The surface this nanobody covers on its target, a nucleotidyltransferase domain-containing protein from a Spirochaetaceae bacterium, runs from a glycine-containing loop along a helix to an acidic stretch.

Target: MNWTAEDTREVAQRRLKKEAVRAAALEQRRSAAHEHAAKLAQEIGAADTTVRRIWGFGSVFDRRLRFREGSDIDLAVEGGSIVAWKMSQQSDWKIDWVELEEQDDSMLRSVQSAGVVLYER

Starting nanobody: DVQLQESGGGLVQAGGSLRLSCAASGSIVDDYPMGWWRQAPGKEREFVARIDNLGNTRLADSVKGRFTISIDSAENTLALQMNRLKPEDTAVYYCFALGERRYWGQGTQVTVSS

Co-folded model of the target and the binder:
Amino acid sequence: MNWTAEDTREVAQRRLKKEAVRAAALEQRRSAAHEHAAKLAQEIGAADTTVRRIWGFGSVFDRRLRFREGSDIDLAVEGGSIVAWKMSQQSDWKIDWVELEEQDDSMLRSVQSAGVVLYER
Amino acid sequence: DVQLQESGGGLVQAGGSLRLSCAASGSIVDDYPMGWWRQAPGKEREFVARIDNLGNTRLADSVKGRFTISIDSAENTLALQMNRLKPEDTAVYYCFALGERRYWGQGTQVTVSS
């Protein structure tokens, strides 16, 4: 390959700029997901008096986890009725709606230690 | 008001199969998420399986690959097919529906002998 040192720098520069644009777009999407999830959790809690608490978890709420364009919004509910279930299914976002009472101790501890409380009655 | 009634429990040898049924009042099996929980002596009630009103299912890790949950809309019933049963599956099994409140059946005993 007979590229100049300048050609090599230009290719590297374009690649780094492209990566920065993609990273910024992903962060904007994570922020939008976070904002939507927080609003949805408040609306669900207001509409369904049997909800005790809603947690956000997973890559939207835990920055140690990799967020990707196709990532779900992970919500865990303590309590809830058919009302909360139906509202979670009406979102334009893919909501992974987890009934916390159905989970084993490992999942429960993970949500409680790394999750963010979005609604509490 | 929702009434749930379980049937199909009994005594079975380890490695055997049982099929539980839950008859629901009204036409709720297409509208409500439904499922099965179980309670062994001296333990708290634990989740076994659910099926939502869209047909999506979830099973507890301890029963994955052995149990199958299904709905019969024509008969308005929920079923749990239990294969390769183990002594640790011994429990009272409760039908469950998520409506405006949580509805429970009376339970059916499943006993798995070694």

All structures and outcomes here are computed: each swap's effect is inferred from a predicted complex, not measured. Numbering is sequential along each chain. Swaps are always in the binder, and the reference is the best design so far.

Problem: Binder Asn53 in CDR2 hydrogen-bonds to target Trp85, and Leu98 in CDR3 rests on target Ser81. How does the N53R, L98R mutant compare with the starting reference?

Solution: It is predicted to bind far more weakly. No reliable pose emerges, so neither arginine can be singled out.

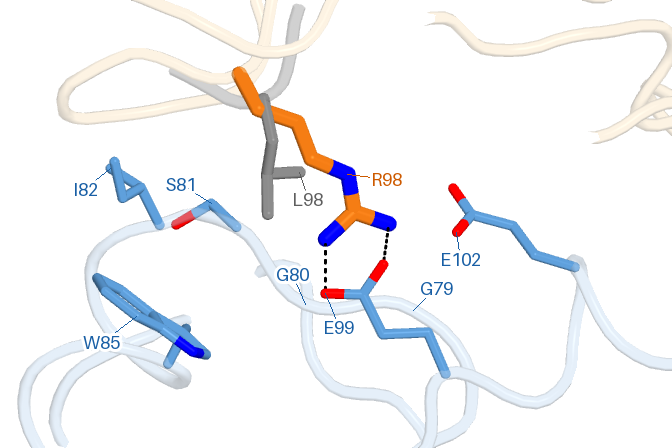
L98R near target Ser81 and Glu99, with the old side chain gray, the new one orange and target residues blue. These views use one predicted model apiece and draw its polar contacts as dashes; a bond that most other predictions lack is treated as absent in the text.

Problem: Binder Tyr32 in CDR1 packs against target Ile82, while Gly99 in CDR3 hydrogen-bonds to it, backbone to backbone. Keep or cut Y32F with G99Q?

Solution: Cut; predicted binding worsens sharply, and the pose becomes uncertain. A side chain replacing glycine might strain the backbone pairing.

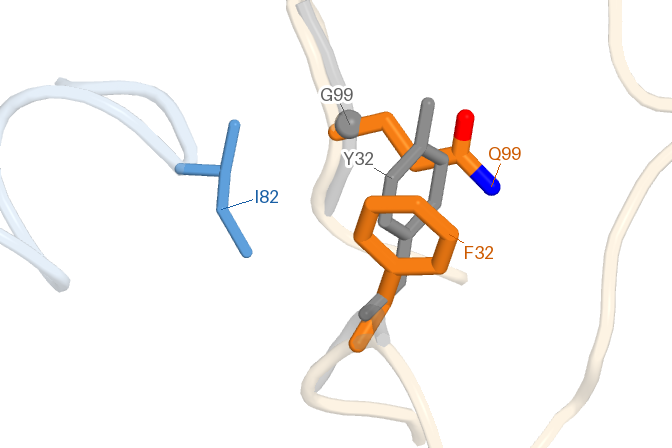
G99Q and Y32F beside target Ile82.

Problem: Binder Asn53 hydrogen-bonds to target Trp85, and Leu54 grazes target Gln89. Is the N53P, L54F mutant predicted to bind less well than the reference?

Solution: No; better binding is predicted, and this becomes the reference. Both new rings pack on target Trp85, Phe54 also meets target Gln89, and binder Arg102 gains a salt bridge to target Glu101. Covering the tryptophan's broad ring probably outweighs the lost hydrogen bond.

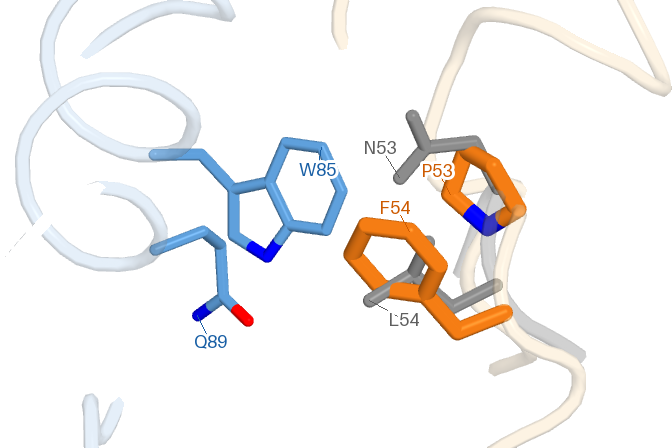
L54F and N53P with target Trp85 and Gln89.

Problem: Binder Gly99 pairs with target Ile82, while Arg102 in CDR3 bonds to the target's Gly79 backbone, Glu99 and Glu101. What do G99D and R102N do to predicted binding strength?

Solution: Predicted strength drops steeply, with no dependable pose. Removing a positive charge and adding a negative one plausibly suits this acidic patch poorly.

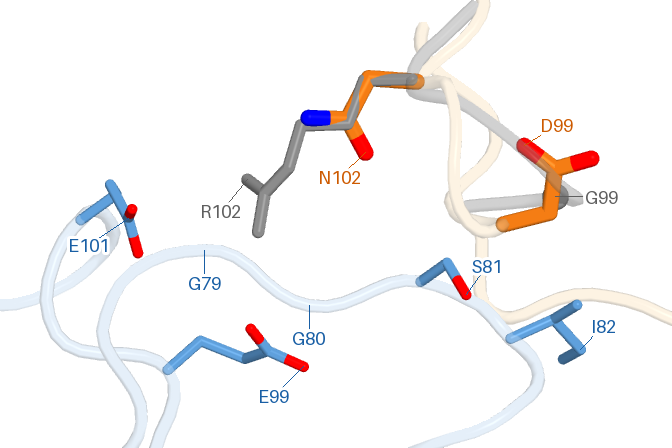
R102N and G99D laid onto the earlier pose, near target Gly79, Ile82, Glu99 and Glu101.

Problem: Binder Arg58 in CDR2 hydrogen-bonds to target Gln103 and the backbone of target Glu102, and Gly99 pairs with target Ile82. Is modelled binding preserved with R58Y and G99E?

Solution: No, it is predicted to be greatly reduced. The backbone pairing survives, but Tyr58 finds no stable partner and binder Arg102 releases target Gly79. Lost hydrogen bonds and a more negative binder may both contribute.

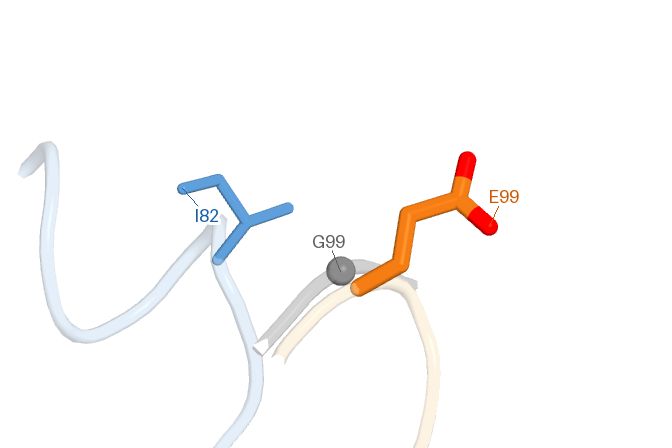
G99E beside target Ile82.

Problem: Binder Pro33 in CDR1 lies against target Ile82 and Trp85, and Leu98 against target Ser81. How is the P33I, L98K mutant expected to bind?

Solution: More tightly than the reference, by prediction, so it takes over. Ile33 keeps proline's partners, while Lys98 retains target Ser81 and forms a salt bridge with target Glu99, which binder Arg102 gives up. Binder Asp31 also pairs with target Lys86. Lysine seems apt here, with a stem for packing and a charged tip, though the swaps share the credit.

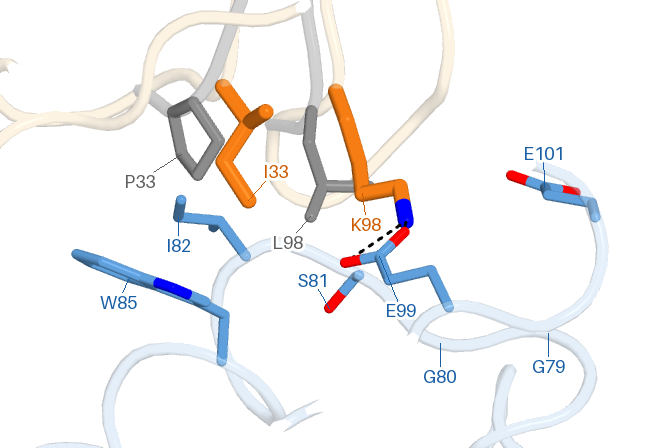
L98K and P33I with target Ser81, Ile82, Trp85 and Glu99.

Problem: Binder Asp31 pairs with target Lys86, Tyr32 brushes target Ile82, and Arg102 holds the target's Gly79, Gly80 and Glu101. What is the call on D31Y, Y32I and R102Y?

Solution: Cut; modelled binding is much worse, without a trustworthy pose. Tyrosine cannot form either salt bridge, which may contribute.

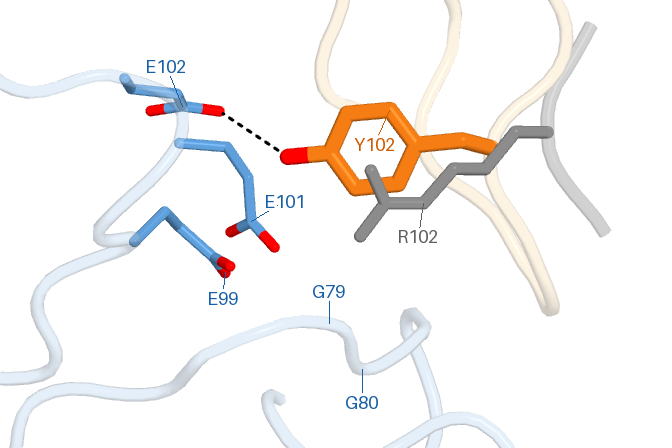
R102Y near target Gly79, Gly80 and Glu101.

Problem: Binder Asp31 makes a salt bridge with target Lys86, and Phe54 covers target Trp85 and Gln89. Is the D31N, F54L mutant expected to bind less well?

Solution: No, comparable binding is predicted, and the reference stays. Asn31 hydrogen-bonds to the same lysine, and Leu54 still packs on the tryptophan. Apparently neither the charge at 31 nor the ring at 54 is essential.

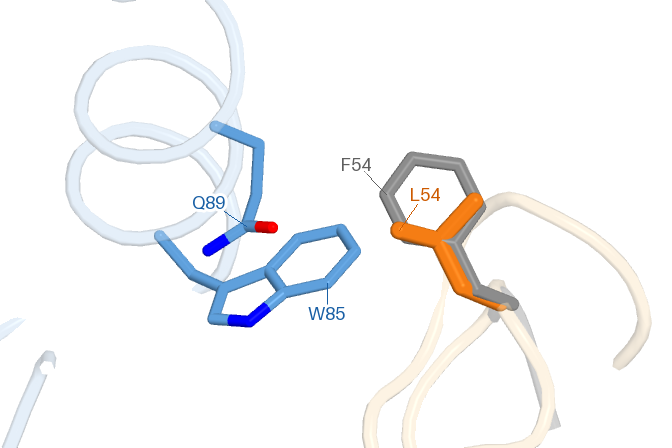
F54L with target Trp85 and Gln89.

Problem: Binder Tyr32 skims target Ile82, Gly99 pairs with its backbone, and Arg102 holds the target's Gly79, Gly80 and Glu101. What is the impact of Y32S, G99K and R102H?

Solution: Predicted binding strength decreases. Ser32 and Lys99 keep the old contacts, but His102 retains only target Gly80. Shorter and mostly neutral, histidine is probably a poor partner for the glutamate.

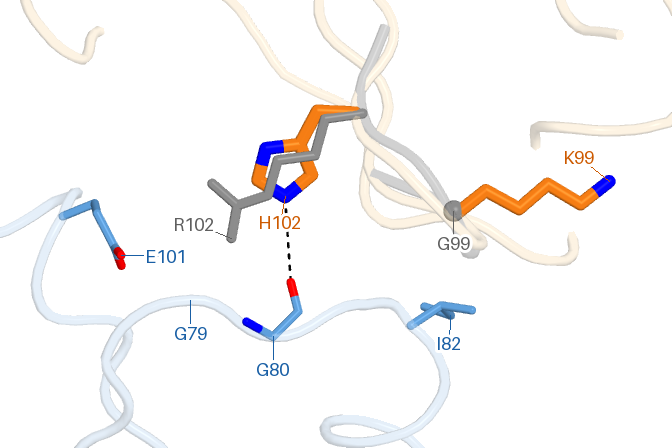
R102H and G99K with target Gly79, Gly80, Ile82 and Glu101.

Problem: Binder Ile33 packs on target Ile82 and Trp85, Arg50 in CDR2 pairs with target Glu102, and Arg102 holds the target's glycine loop and Glu101. Does modelled binding survive I33Y, R50T and R102G?

Solution: No, it is predicted to be far weaker, with no settled pose. Losing arginines that face glutamates could explain it, as could crowding by tyrosine.

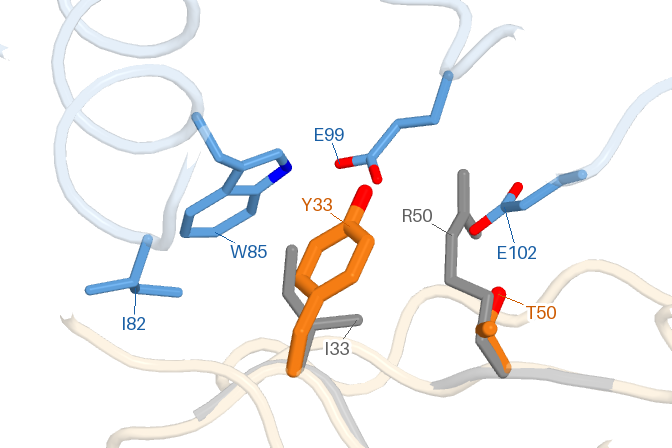
I33Y and R50T laid onto the earlier pose, near target Ile82, Trp85 and Glu102.

Problem: In the binder's CDR2, Asp52 touches target Trp85, Phe54 covers target Trp85 and Gln89, and Asn56 has no steady partner. How does the D52F, F54K, N56Q mutant compare?

Solution: It is predicted to bind more tightly and becomes the reference. Phe52 spans target Trp85, Trp97 and Glu99, Lys54 still leans on Trp85, and Gln56 makes only glancing contact. Binder Lys98 adds hydrogen bonds to the backbone of target Gly79 and Gly80. An aromatic ring likely suits the tryptophans, and removing aspartate may ease repulsion, though no swap is isolated.

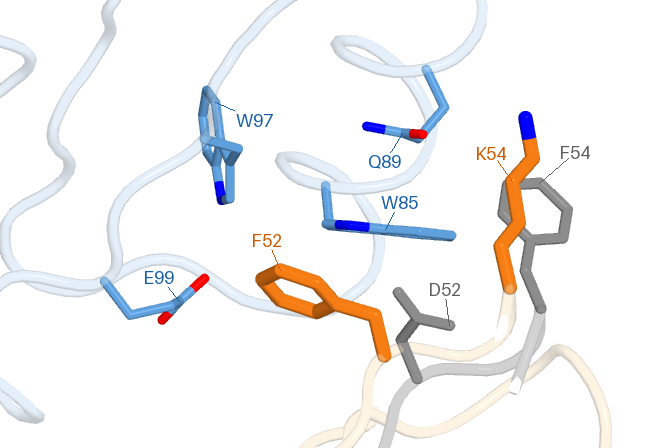
D52F and F54K with target Trp85, Gln89, Trp97 and Glu99.

Problem: Binder Phe52 spans target Trp85, Trp97 and Glu99, and Pro53 sits on target Ile82 and Trp85. Keep or cut F52W with P53T?

Solution: Cut; predicted binding falls a long way. Trp52 lies against target Ile82, Trp85 and Lys86 instead, Thr53 loses steady contact, and binder Lys54 leaves Trp85. The larger ring may not fit where phenylalanine did, and proline may have braced the loop.

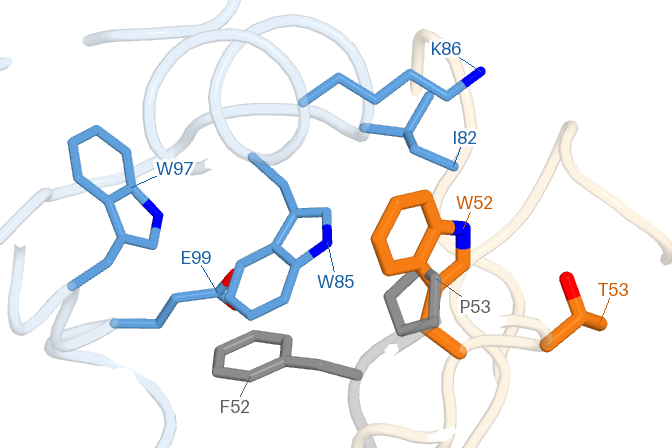
F52W and P53T with target Ile82, Trp85, Lys86 and Trp97.

Problem: Binder Phe52 packs on the target's tryptophans, Lys98 grips the target's glycine loop and Glu99, and Gly99 pairs with target Ile82. Is the F52D, K98L, G99L mutant predicted to bind less well than the reference?

Solution: Yes, it is predicted to bind much more weakly. Leu99 keeps the backbone bond, but Asp52 touches only target Trp85 and Leu98 only target Ser81. Reduced packing and the loss of lysine's polar bonds probably add up.

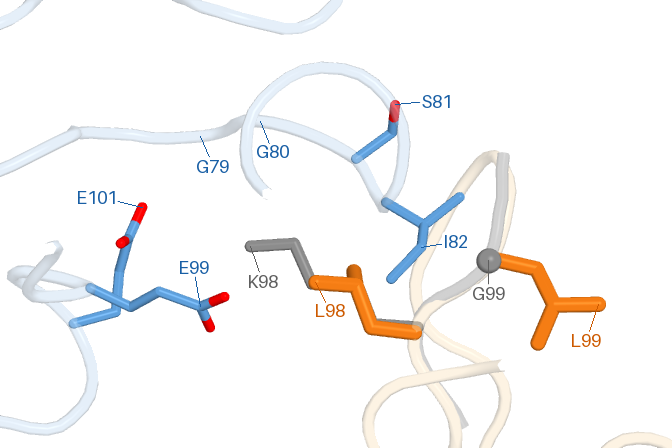
K98L and G99L with target Gly79, Gly80, Ser81, Ile82 and Glu99.

Problem: Binder Lys54 leans on target Trp85, Gln56 grazes target Trp85 and Gln89, and Lys98 holds the target's glycine loop and Glu99. How do K54L, Q56K and K98L affect predicted binding?

Solution: Computed strength decreases greatly. Leu54 and Lys56 make no lasting contact, Leu98 keeps only target Ser81, and binder Phe52 slips off target Trp97 and Glu99. Since leucine was tolerated at 54 earlier, losing Lys98 is a likelier cause, even though binder Arg50 picks up the glutamate.

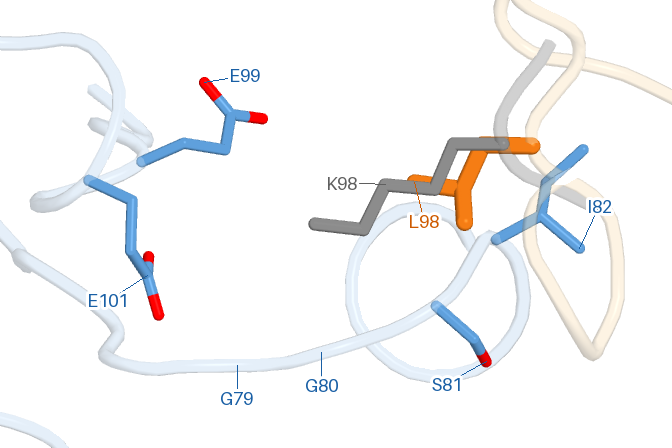
K98L with target Gly79, Gly80, Ser81 and Glu99.

Problem: Binder Arg50 forms a salt bridge with target Glu102, and Phe52 spans target Trp85, Trp97 and Glu99. Is computed binding preserved with R50N and F52L?

Solution: No, it is reduced in the prediction. Asn50 offers target Glu102 just a hydrogen bond, and Leu52 reaches only target Trp97. Both look like smaller, less complete substitutes.

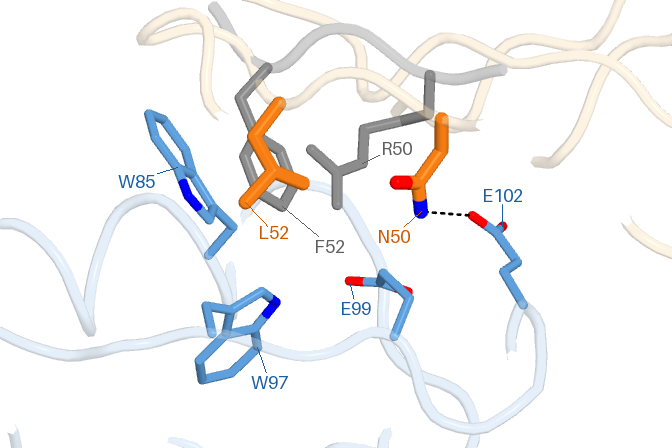
F52L and R50N with target Trp85, Trp97, Glu99 and Glu102.

Problem: Binder Lys98 bonds to the target's glycine loop and Glu99, and Gly99 to target Ile82. How is the K98Y, G99M mutant expected to bind?

Solution: Far more weakly than the reference, as modelled, and no convincing pose forms. Lost charge or added bulk beside the backbone pairing could be responsible.

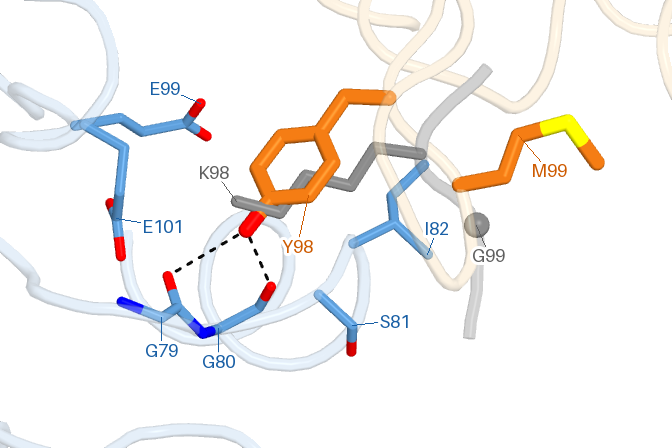
K98Y and G99M near target Gly79, Gly80, Ile82 and Glu99.

Problem: Binder Phe52 covers target Trp85, Trp97 and Glu99, and Lys98 holds the target's glycine loop and Glu99. What is the call on F52S with K98L?

Solution: Cut; predicted binding worsens. Ser52 retains only target Trp85, and Leu98 only target Ser81. Binder Arg50 again takes up target Glu99, apparently without making up for the lost ring and amine.

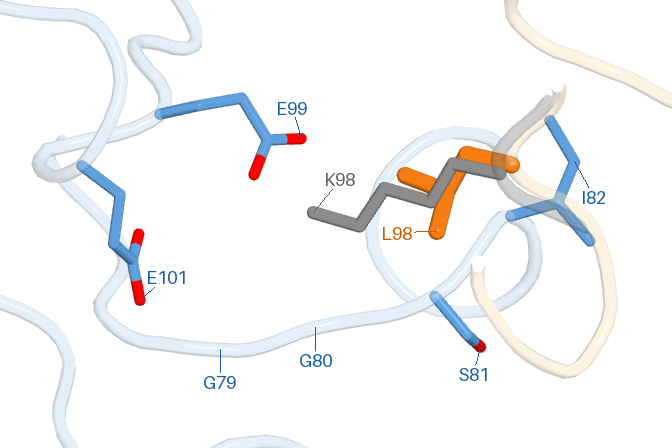
K98L beside target Gly79, Gly80, Ser81 and Glu99.

The best design is therefore the D52F, F54K, N56Q mutant, which also carries P33I, N53P and L98K. It has a confidently modelled interface and is predicted to bind far better than the start.

Final nanobody: DVQLQESGGGLVQAGGSLRLSCAASGSIVDDYIMGWWRQAPGKEREFVARIFPKGQTRLADSVKGRFTISIDSAENTLALQMNRLKPEDTAVYYCFAKGERRYWGQGTQVTVSS

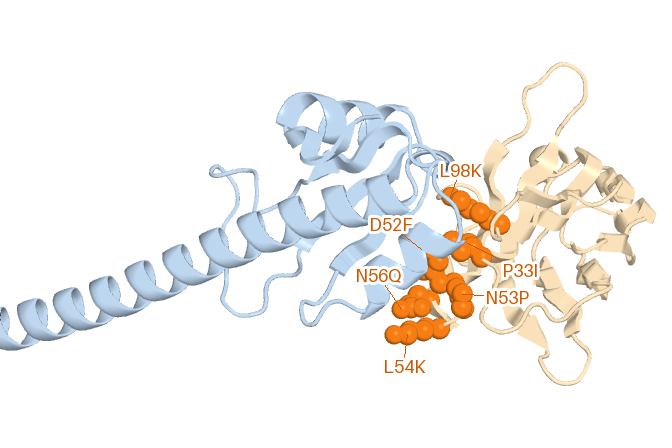
The final complex, with the target pale blue, the binder pale orange and side chains that differ from the start as orange spheres.

The predictions favor nonpolar cover for the target's Ile82, Trp85 and Trp97, supplied by binder Ile33, Pro53 and a phenylalanine at 52. They also favor long, positive side chains facing the acidic stretch: binder Lys98 for target Glu99, Arg102 for target Glu101, and Arg50 and Arg58 for target Glu102. Lys98 and Arg102 also bond to the target's glycine loop, while framework Trp37 and Phe47 pack against the glutamates. Binder positions 31 and 54 appear more forgiving.

The predictions favor keeping binder Gly99, paired with the backbone of target Ile82: every mutant replacing it fares worse, though always alongside other swaps. With the same caveat, they argue against removing those positive charges, replacing Phe52 with something smaller or larger, or adding arginines indiscriminately.